The starting design is a 91-residue helical minibinder, set against a carrier domain-containing protein from Nocardia asteroides.

Target sequence: MTHAELVSKLVEILGEVTEGAVPPNVDTTGPQSIRALKLTSVKLLAFMVEVEDVLGIEWDDDMAPDTTASFEALAGYIYRQQQEAGAR

Starting binder sequence: SREELREAKRRLYRKVSDELERLGGNATIEEQVKIVESYMKPFLSKEDIEKIKKEVLKEYDENDPLATFRVIFKLISRMMKLKFKIQKEKQ

A model of the two together, with the target as the first chain:
């Protein structure tokens, strides 16, 4: 998937996990686009689990703190992991 | 196996998330940590649990809205990795 497609998919998943509280037209720009939503740890855990299930990725528990702060940073992490898996 | 570890982590993430939802989403970081501990106590010594807690909590920043999530995420991952390491060492 492209980076832009990953951002759209993350928004879709987050909308499902938050039961519509995060709308499909949420602002995905900037380095704090997820942090600014002030989601509970419960919703963030559910989101990360669902992303792992849907996209078949594996989270590194040593991810940089800013990786989960924005849609763009998180999509970049996923994109790089998919490129590495696809190289096989 | 790596896939078994991944599935075990996923199941624990789900169980912790469900328990926190039952508490109404207002659990303190201490309460959330205690939930993770309760699921891992049958598999890990108290000393190992406390060591992992100290390592993960060093970076806790109460001013960061994502900090509690990252602590819980790291605790689950590291405790489950240790459980699987111990099982391999029994061979």
């Amino acid at each position: 998937m492209t980076h832009a497609e990953l951002v759209s998919k993350l928004v879709e998943i987050l909308g499902e996990v938050t039961e519509g509280a995060v709308p499909p037209n949420v602002d995905t720009t900037g380095p704090q686009s997820i942090r600014a939503l002030k989601l509970t740890s419960v919703k963030l855990l559910a989101f990360m689990v669902e992303v792992e299930d849907v996209l078949g990725i594996e989270w590194d528990d040593d991810m940089a703190p800013d990786t989960t702060a924005s849609f763009e940073a998180l999509a970049g992490y996923i994109y790089r992991q998919q490129q590495e898996a696809g190289a096989r | 196996s790596r896939e078994e570890l991944r599935e075990a982590k996923r199941r624990l993430y789900r169980k912790v998330s469900d328990e926190l939802e039952r508490l109404g989403g207002n659990a303190t970081i201490e309460e959330q940590v205690k939930i993770v501990e309760s699921y891992m106590k049958p598999f890990l010594s108290k000393e190992d649990i406390e060591k992992i807690k100290k390592e993960v909590l060093k970076e806790y920043d109460e001013n960061d809205p994502l900090a509690t999530f990252r602590v819980i995420f790291k605790l689950i991952s590291r405790m489950m990795k240790l459980k699987f390491k111990i099982q391999k060492e029994k061979q």

The binder's first and fourth helices do most of the touching. From the fourth, L66, F69, I72 and F73 cover a hydrophobic patch that includes the target's L44, L45, M48 and W59. Around it, the binder's R2, R10, R78 and K81 form salt bridges with the target's acidic E58, D53 and D61, while binder D64 pairs with target R35.

The structures here are predictions, and every effect is judged from a computed assessment of the interface, with nothing measured in a lab. Each mutant is built on the best design so far and compared with it.

The first mutant combines E21Q and K53V, and is computed to be favorable. Binder residue 21 only grazes the target, near V42 and K43 as glutamate and near V42 and A46 as glutamine, while binder residue 53 makes no lasting contact in either form. Removing a charge beside nonpolar residues may help, but the contacts offer no clear explanation. Both substitutions carry forward.

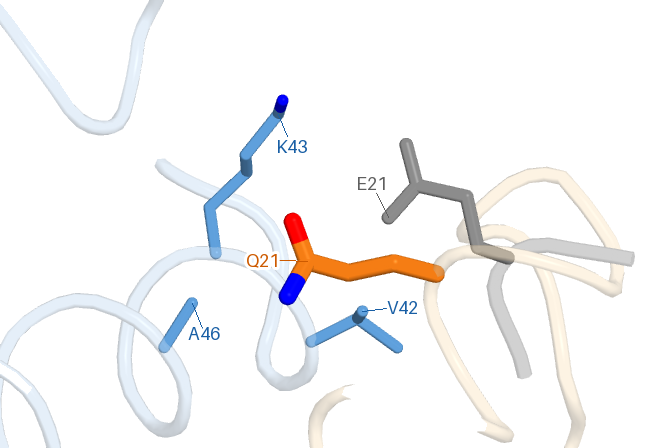
E21Q beside target V42, K43 and A46, with the old side chain in gray, the new one in orange and target residues in blue. Dashes in these pictures mark polar contacts in a single prediction; only those that persist from model to model count as bonds in the text.

Y13R is also computed to be favorable, and is kept. The tyrosine only brushes the target's V49 and E52, whereas arginine lies against E52 and forms a salt bridge with it. The gain plausibly comes from giving that carboxylate a polar partner. Nearby, binder S17 settles onto target V49.

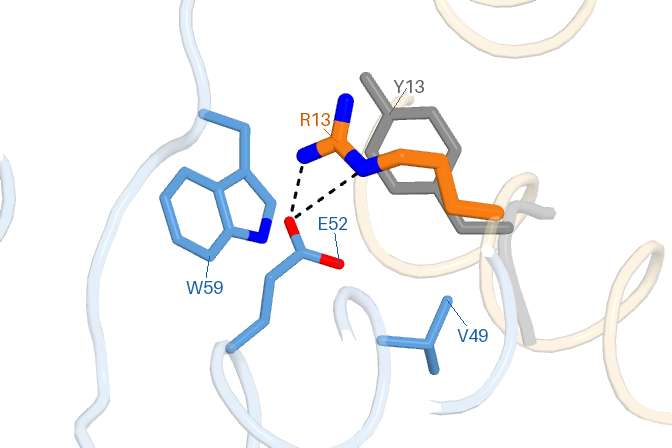
Y13R with target V49, E52 and W59.

Together, Q21S and L66D are computed to be neutral, so neither is adopted. Serine gives up the glutamine's contact with target A46. Aspartate keeps the leucine's contact with target L44, loses target T68 and A69, and forms a salt bridge with target R35 as binder D64 loses its own. One ion pair seems simply to replace another.

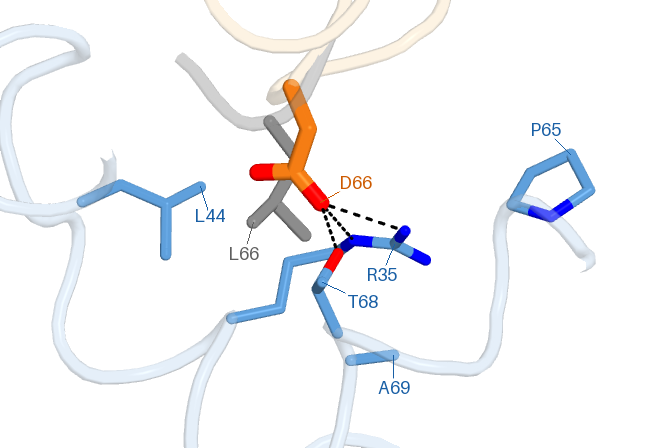
L66D with target R35, L44, P65, T68 and A69.

The F69M mutant is computed to be favorable and becomes the best design so far. Both side chains touch the same target residues: L44, L45, M48 and T68. The contacts therefore do not explain the gain, though a flexible methionine may fit this patch more comfortably than a rigid ring.

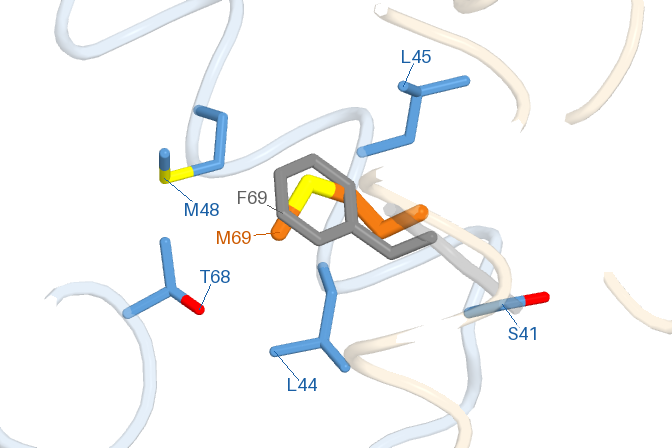
F69M among target S41, L44, L45, M48 and T68.

Pairing R70E with I72M is computed to be unfavorable. Glutamate retains the arginine's hydrogen bond to target T68 but no longer rests on target P65, and methionine loses the isoleucine's hold on target L45. Either loss could matter, as could adding negative charge against an acidic target.

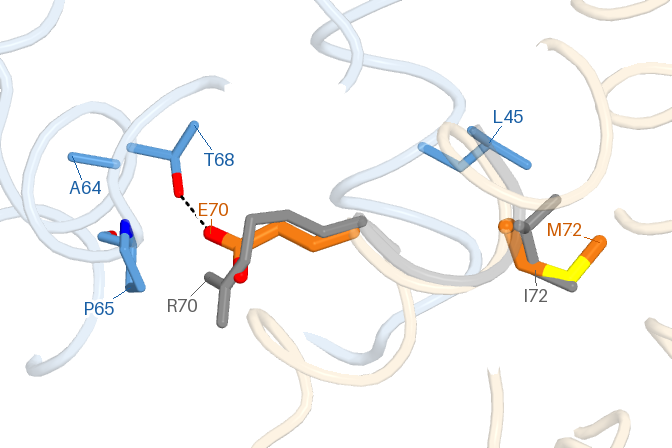
R70E and I72M with target L45, A64, P65 and T68.

For S17M, the computed effect is unfavorable. Methionine adds target A46 to the serine's contacts with L45 and V49, but binder Q21 loses its own contact with A46. The longer side chain may be crowding a tight space.

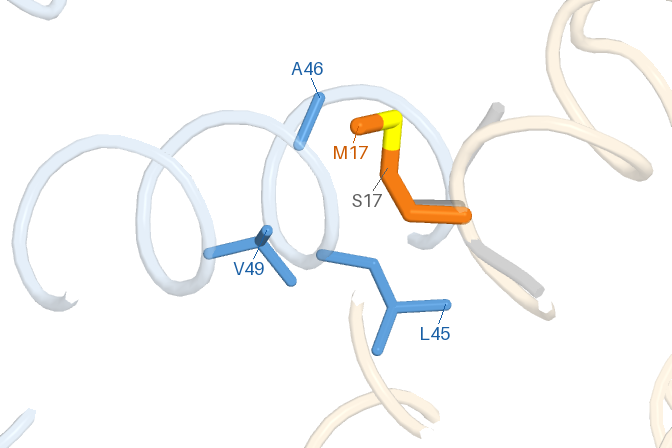
S17M against target L45, A46 and V49.

S17F, at the same position, is computed to be strongly unfavorable. The ring touches only target A46, abandoning L45 and V49, and binder Q21 again loses A46. Taken with the methionine result, this suggests that there is little room here for more than a small residue.

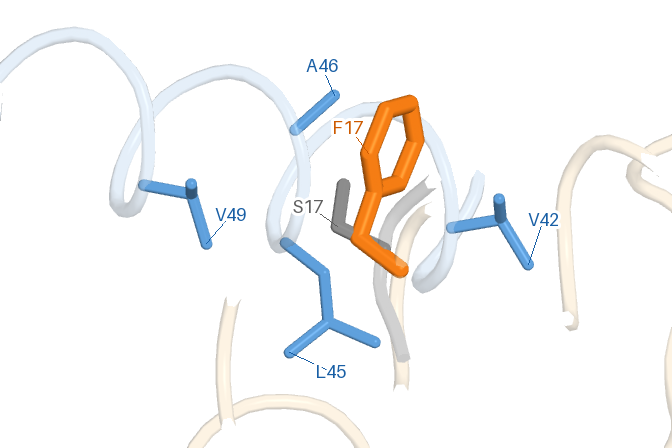
S17F with target V42, L45, A46 and V49.

The double substitution T68V and S77A is computed to be favorable, and both are carried forward. Valine sits on target S41 just as the binder's threonine does, while alanine trades the serine's hydrogen bond to target D61 for simple packing. Binder R70 also gains contact with target M63 and T68, and binder K74 with target D62. Two hydroxyls are gone and the helix may sit more snugly, but neither change can be credited alone.

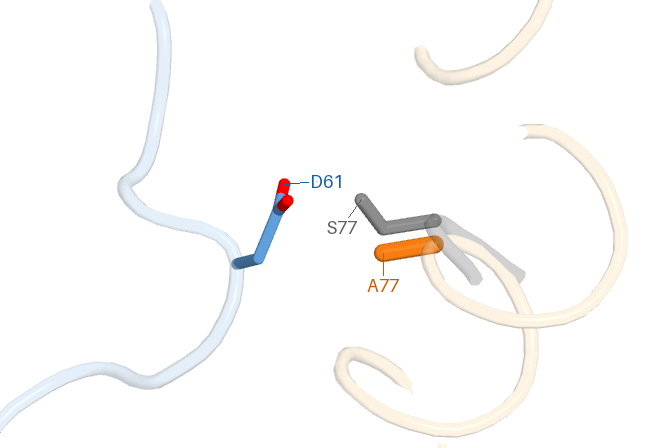
S77A next to target D61.

R10K is computed to make no real difference and is not kept. Lysine still lies against target E52, but lacks the arginine's salt bridge to target D53. That particular bridge appears dispensable, at least while the position stays positive.

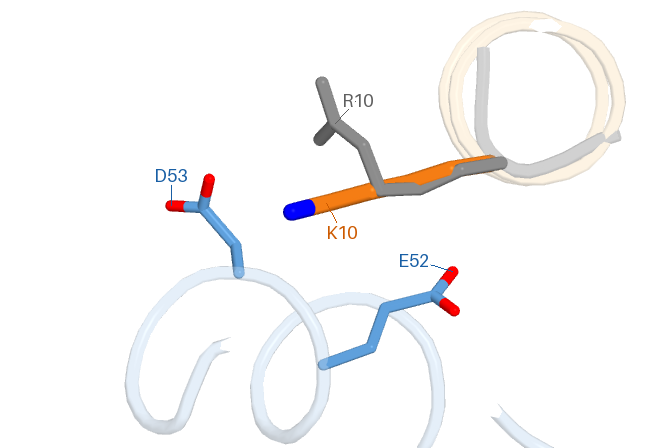
R10K with target E52 and D53.

Combining K9I and I76A is computed to be strongly unfavorable. Beforehand, binder K9 forms a salt bridge with target D61, and binder I76 has no consistent target contact. The mutant cannot be placed on the target with confidence, so its contacts are unknown. Losing the charge could be responsible, or shrinking I76 could disturb the binder's own packing.

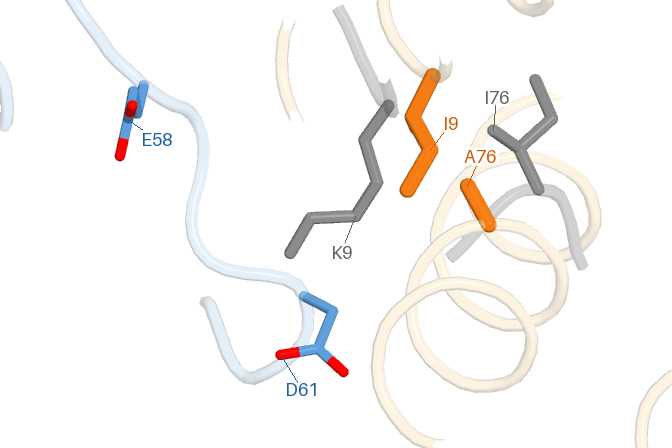
K9I and I76A with target E58 and D61.

R70Y is computed to be unfavorable, even though it adds contacts. Tyrosine preserves the arginine's contacts with target M63, P65 and T68, reaches target A64, and hydrogen bonds to the backbone of A64 and P65. Meanwhile, binder I72 leaves target L45 and binder K74 loses its salt bridge to target D62. Those losses, or the missing positive charge, may outweigh the local gains.

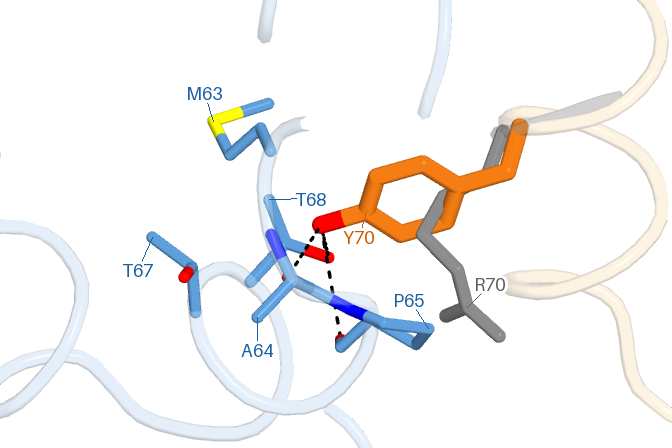
R70Y beside target M63, A64, P65, T67 and T68.

With M69W, the computed result is unfavorable. Tryptophan keeps the methionine's partners and extends to target W59 and M63. The binder's first helix shifts its contacts too: K9 switches from target D61 to E58, and S17 loses target L45. Since methionine outperforms both phenylalanine and tryptophan, this spot seems to prefer a slimmer, more adaptable side chain.

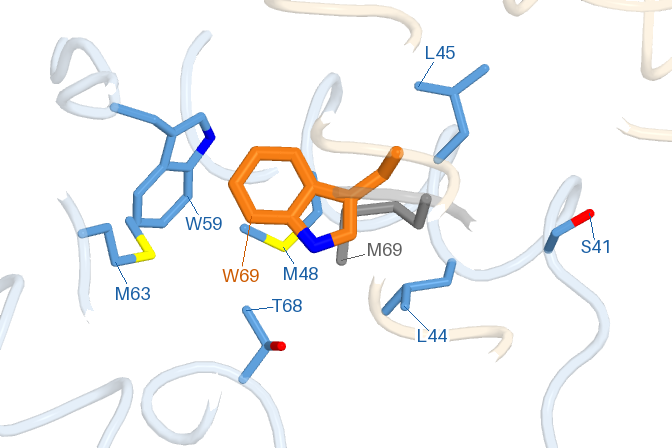
M69W among target S41, L44, L45, M48, W59, M63 and T68.

F73L is computed to be favorable, making it the best design so far. Phenylalanine touches target L45, M48 and W59, whereas leucine touches only L45. Binder I72 also loses L45, but binder K9 gains a salt bridge to target E58. Less bulk in the middle may let the charged edge settle better.

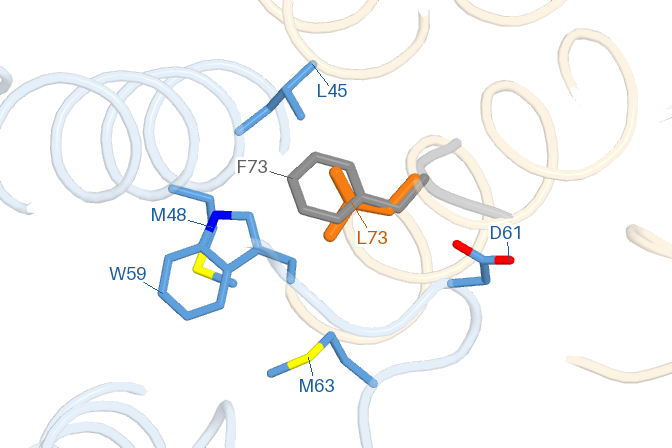
F73L with target L45, M48, W59, D61 and M63.

The R13H mutant is computed to be neutral, so arginine stays. Histidine replaces the salt bridge to target E52 with a hydrogen bond, and lies against both E52 and V49. A good polar interaction with E52 may be enough, with or without a full charge.

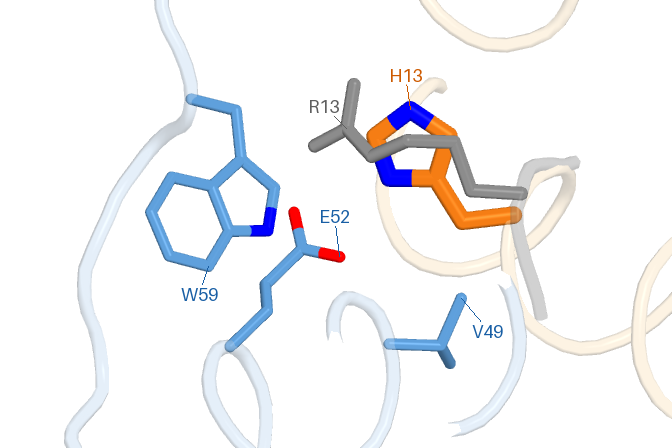
R13H with target V49, E52 and W59.

For L66F, the computed effect is strongly unfavorable. The ring retains the leucine's contacts with target R35, L44 and T68, but exchanges A69 for I34. Binder R70 loses its grip on target M63 and T68 and ends up near the like-charged target R35. The extra bulk probably unsettles this neighbor.

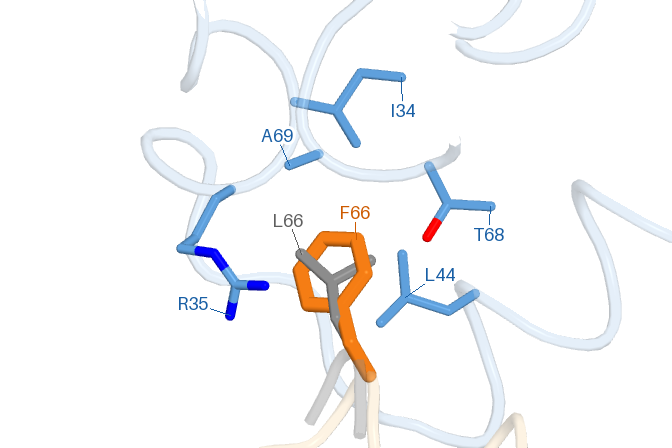
L66F with target I34, R35, L44, T68 and A69.

Making R6Q and A77R together is computed to be strongly unfavorable. Glutamine reduces the salt bridge with target E58 to a hydrogen bond. Where alanine only rests on target D61, the new arginine bridges to it and hydrogen bonds to the backbone of target W59. However, binder K9 loses D61, and binder R70 and K74 lose packing against target M63 and D62. The arginine may displace useful contacts, though R6Q could share the blame.

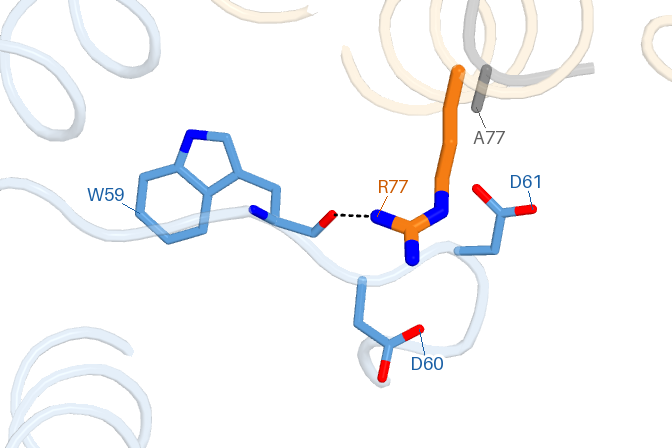
A77R with target W59, D60 and D61.

P65Y with L66Q is likewise computed to be strongly unfavorable. The binder's proline sits on target T40 and S41, but tyrosine touches target K38 instead. Glutamine hydrogen bonds to target T68 and loses the leucine's contact with target A69, while binder R70 again loses packing and approaches target R35. Replacing a proline at the start of a helix may change its seating, but the two effects cannot be separated.

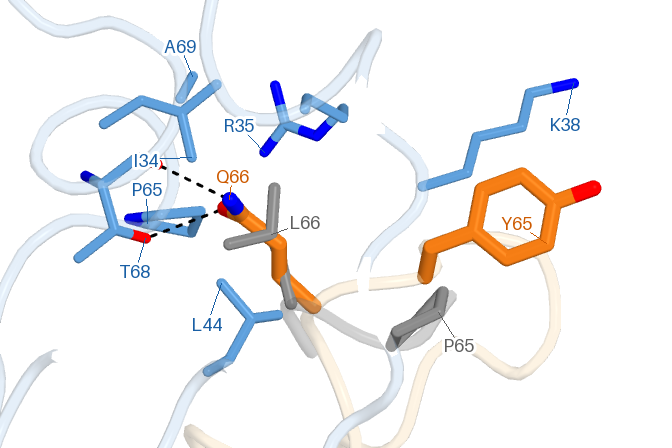
L66Q and P65Y with target I34, R35, K38, L44, P65, T68 and A69.

Q21N is computed to be neutral and is left behind. The shorter amide swaps contact with target A46 for a hydrogen bond to target K43, apparently an even exchange at a tolerant edge.

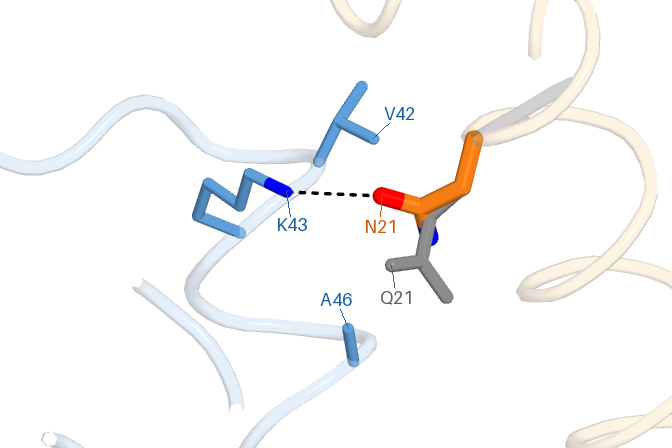
Q21N with target V42, K43 and A46.

The combination of R14M and A77S is computed to be unfavorable. Methionine keeps the arginine's contact with target V49 but cannot form its salt bridges to target E50 and D53. Serine regains its hydrogen bond to target D61, while binder R70 loses target M63 and binder K74 loses packing on target D62. Those two contacts first appear when alanine arrives, hinting that it helps, though the lost bridges could equally explain the result.

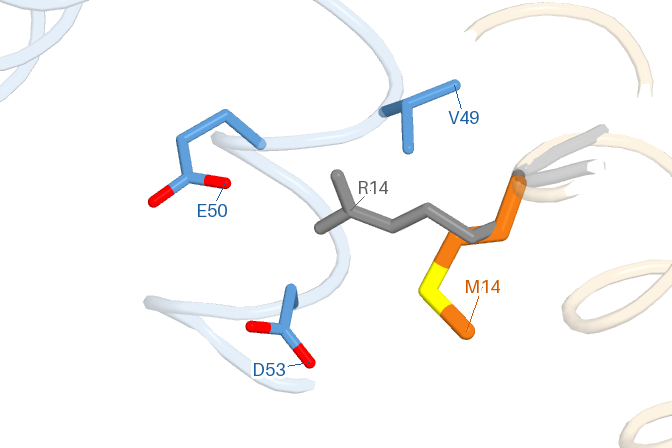
R14M with target V49, E50 and D53.

The best design overall is the F73L mutant, which also carries Y13R, E21Q, K53V, T68V, F69M and S77A. It is computed to be far more favorable than the start, with a confidently predicted interface.

Final binder sequence: SREELREAKRRLRRKVSDELQRLGGNATIEEQVKIVESYMKPFLSKEDIEKIVKEVLKEYDENDPLAVMRVILKLIARMMKLKFKIQKEKQ

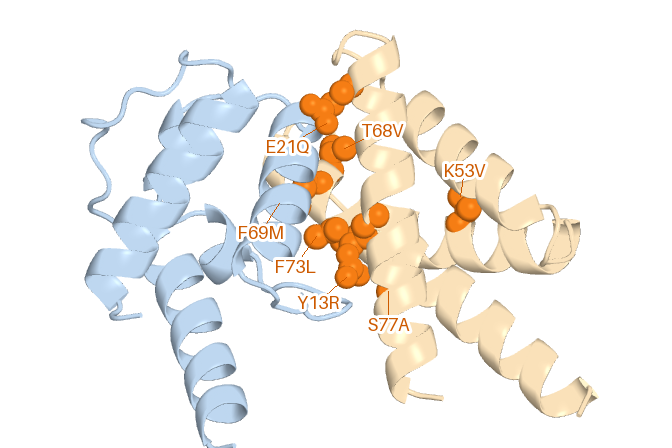
The final complex, with the target in pale blue, the binder in pale orange and side chains that differ from the start as orange spheres.

Against this target, the predictions favor a modestly sized hydrophobic center. Binder L66, M69 and L73 cover the patch around target L44, L45 and M48, and aromatic rings fare worse at all three positions. Binder position 17, facing target L45 and V49, does best staying small. The favored design also keeps proline at 65 and has valine at 68 and alanine at 77, although these are only tested in pairs.

Around that center, the predictions favor positive side chains facing the target's acids. Binder R6, K9, R10, R13, R14, K74 and K81 meet target E50, E52, D53, E58, D61 and D62, while binder R70 lies along target M63, P65 and T68. There is some freedom here, with lysine serving at binder position 10, histidine at 13 and either amide at 21.

The changes to avoid are added bulk in the center and, more tentatively, loss of the binder's positive charges at 6, 9, 14 and 70. Extra contacts are no guarantee of better predicted binding, since several larger side chains gain partners while their neighbors lose them.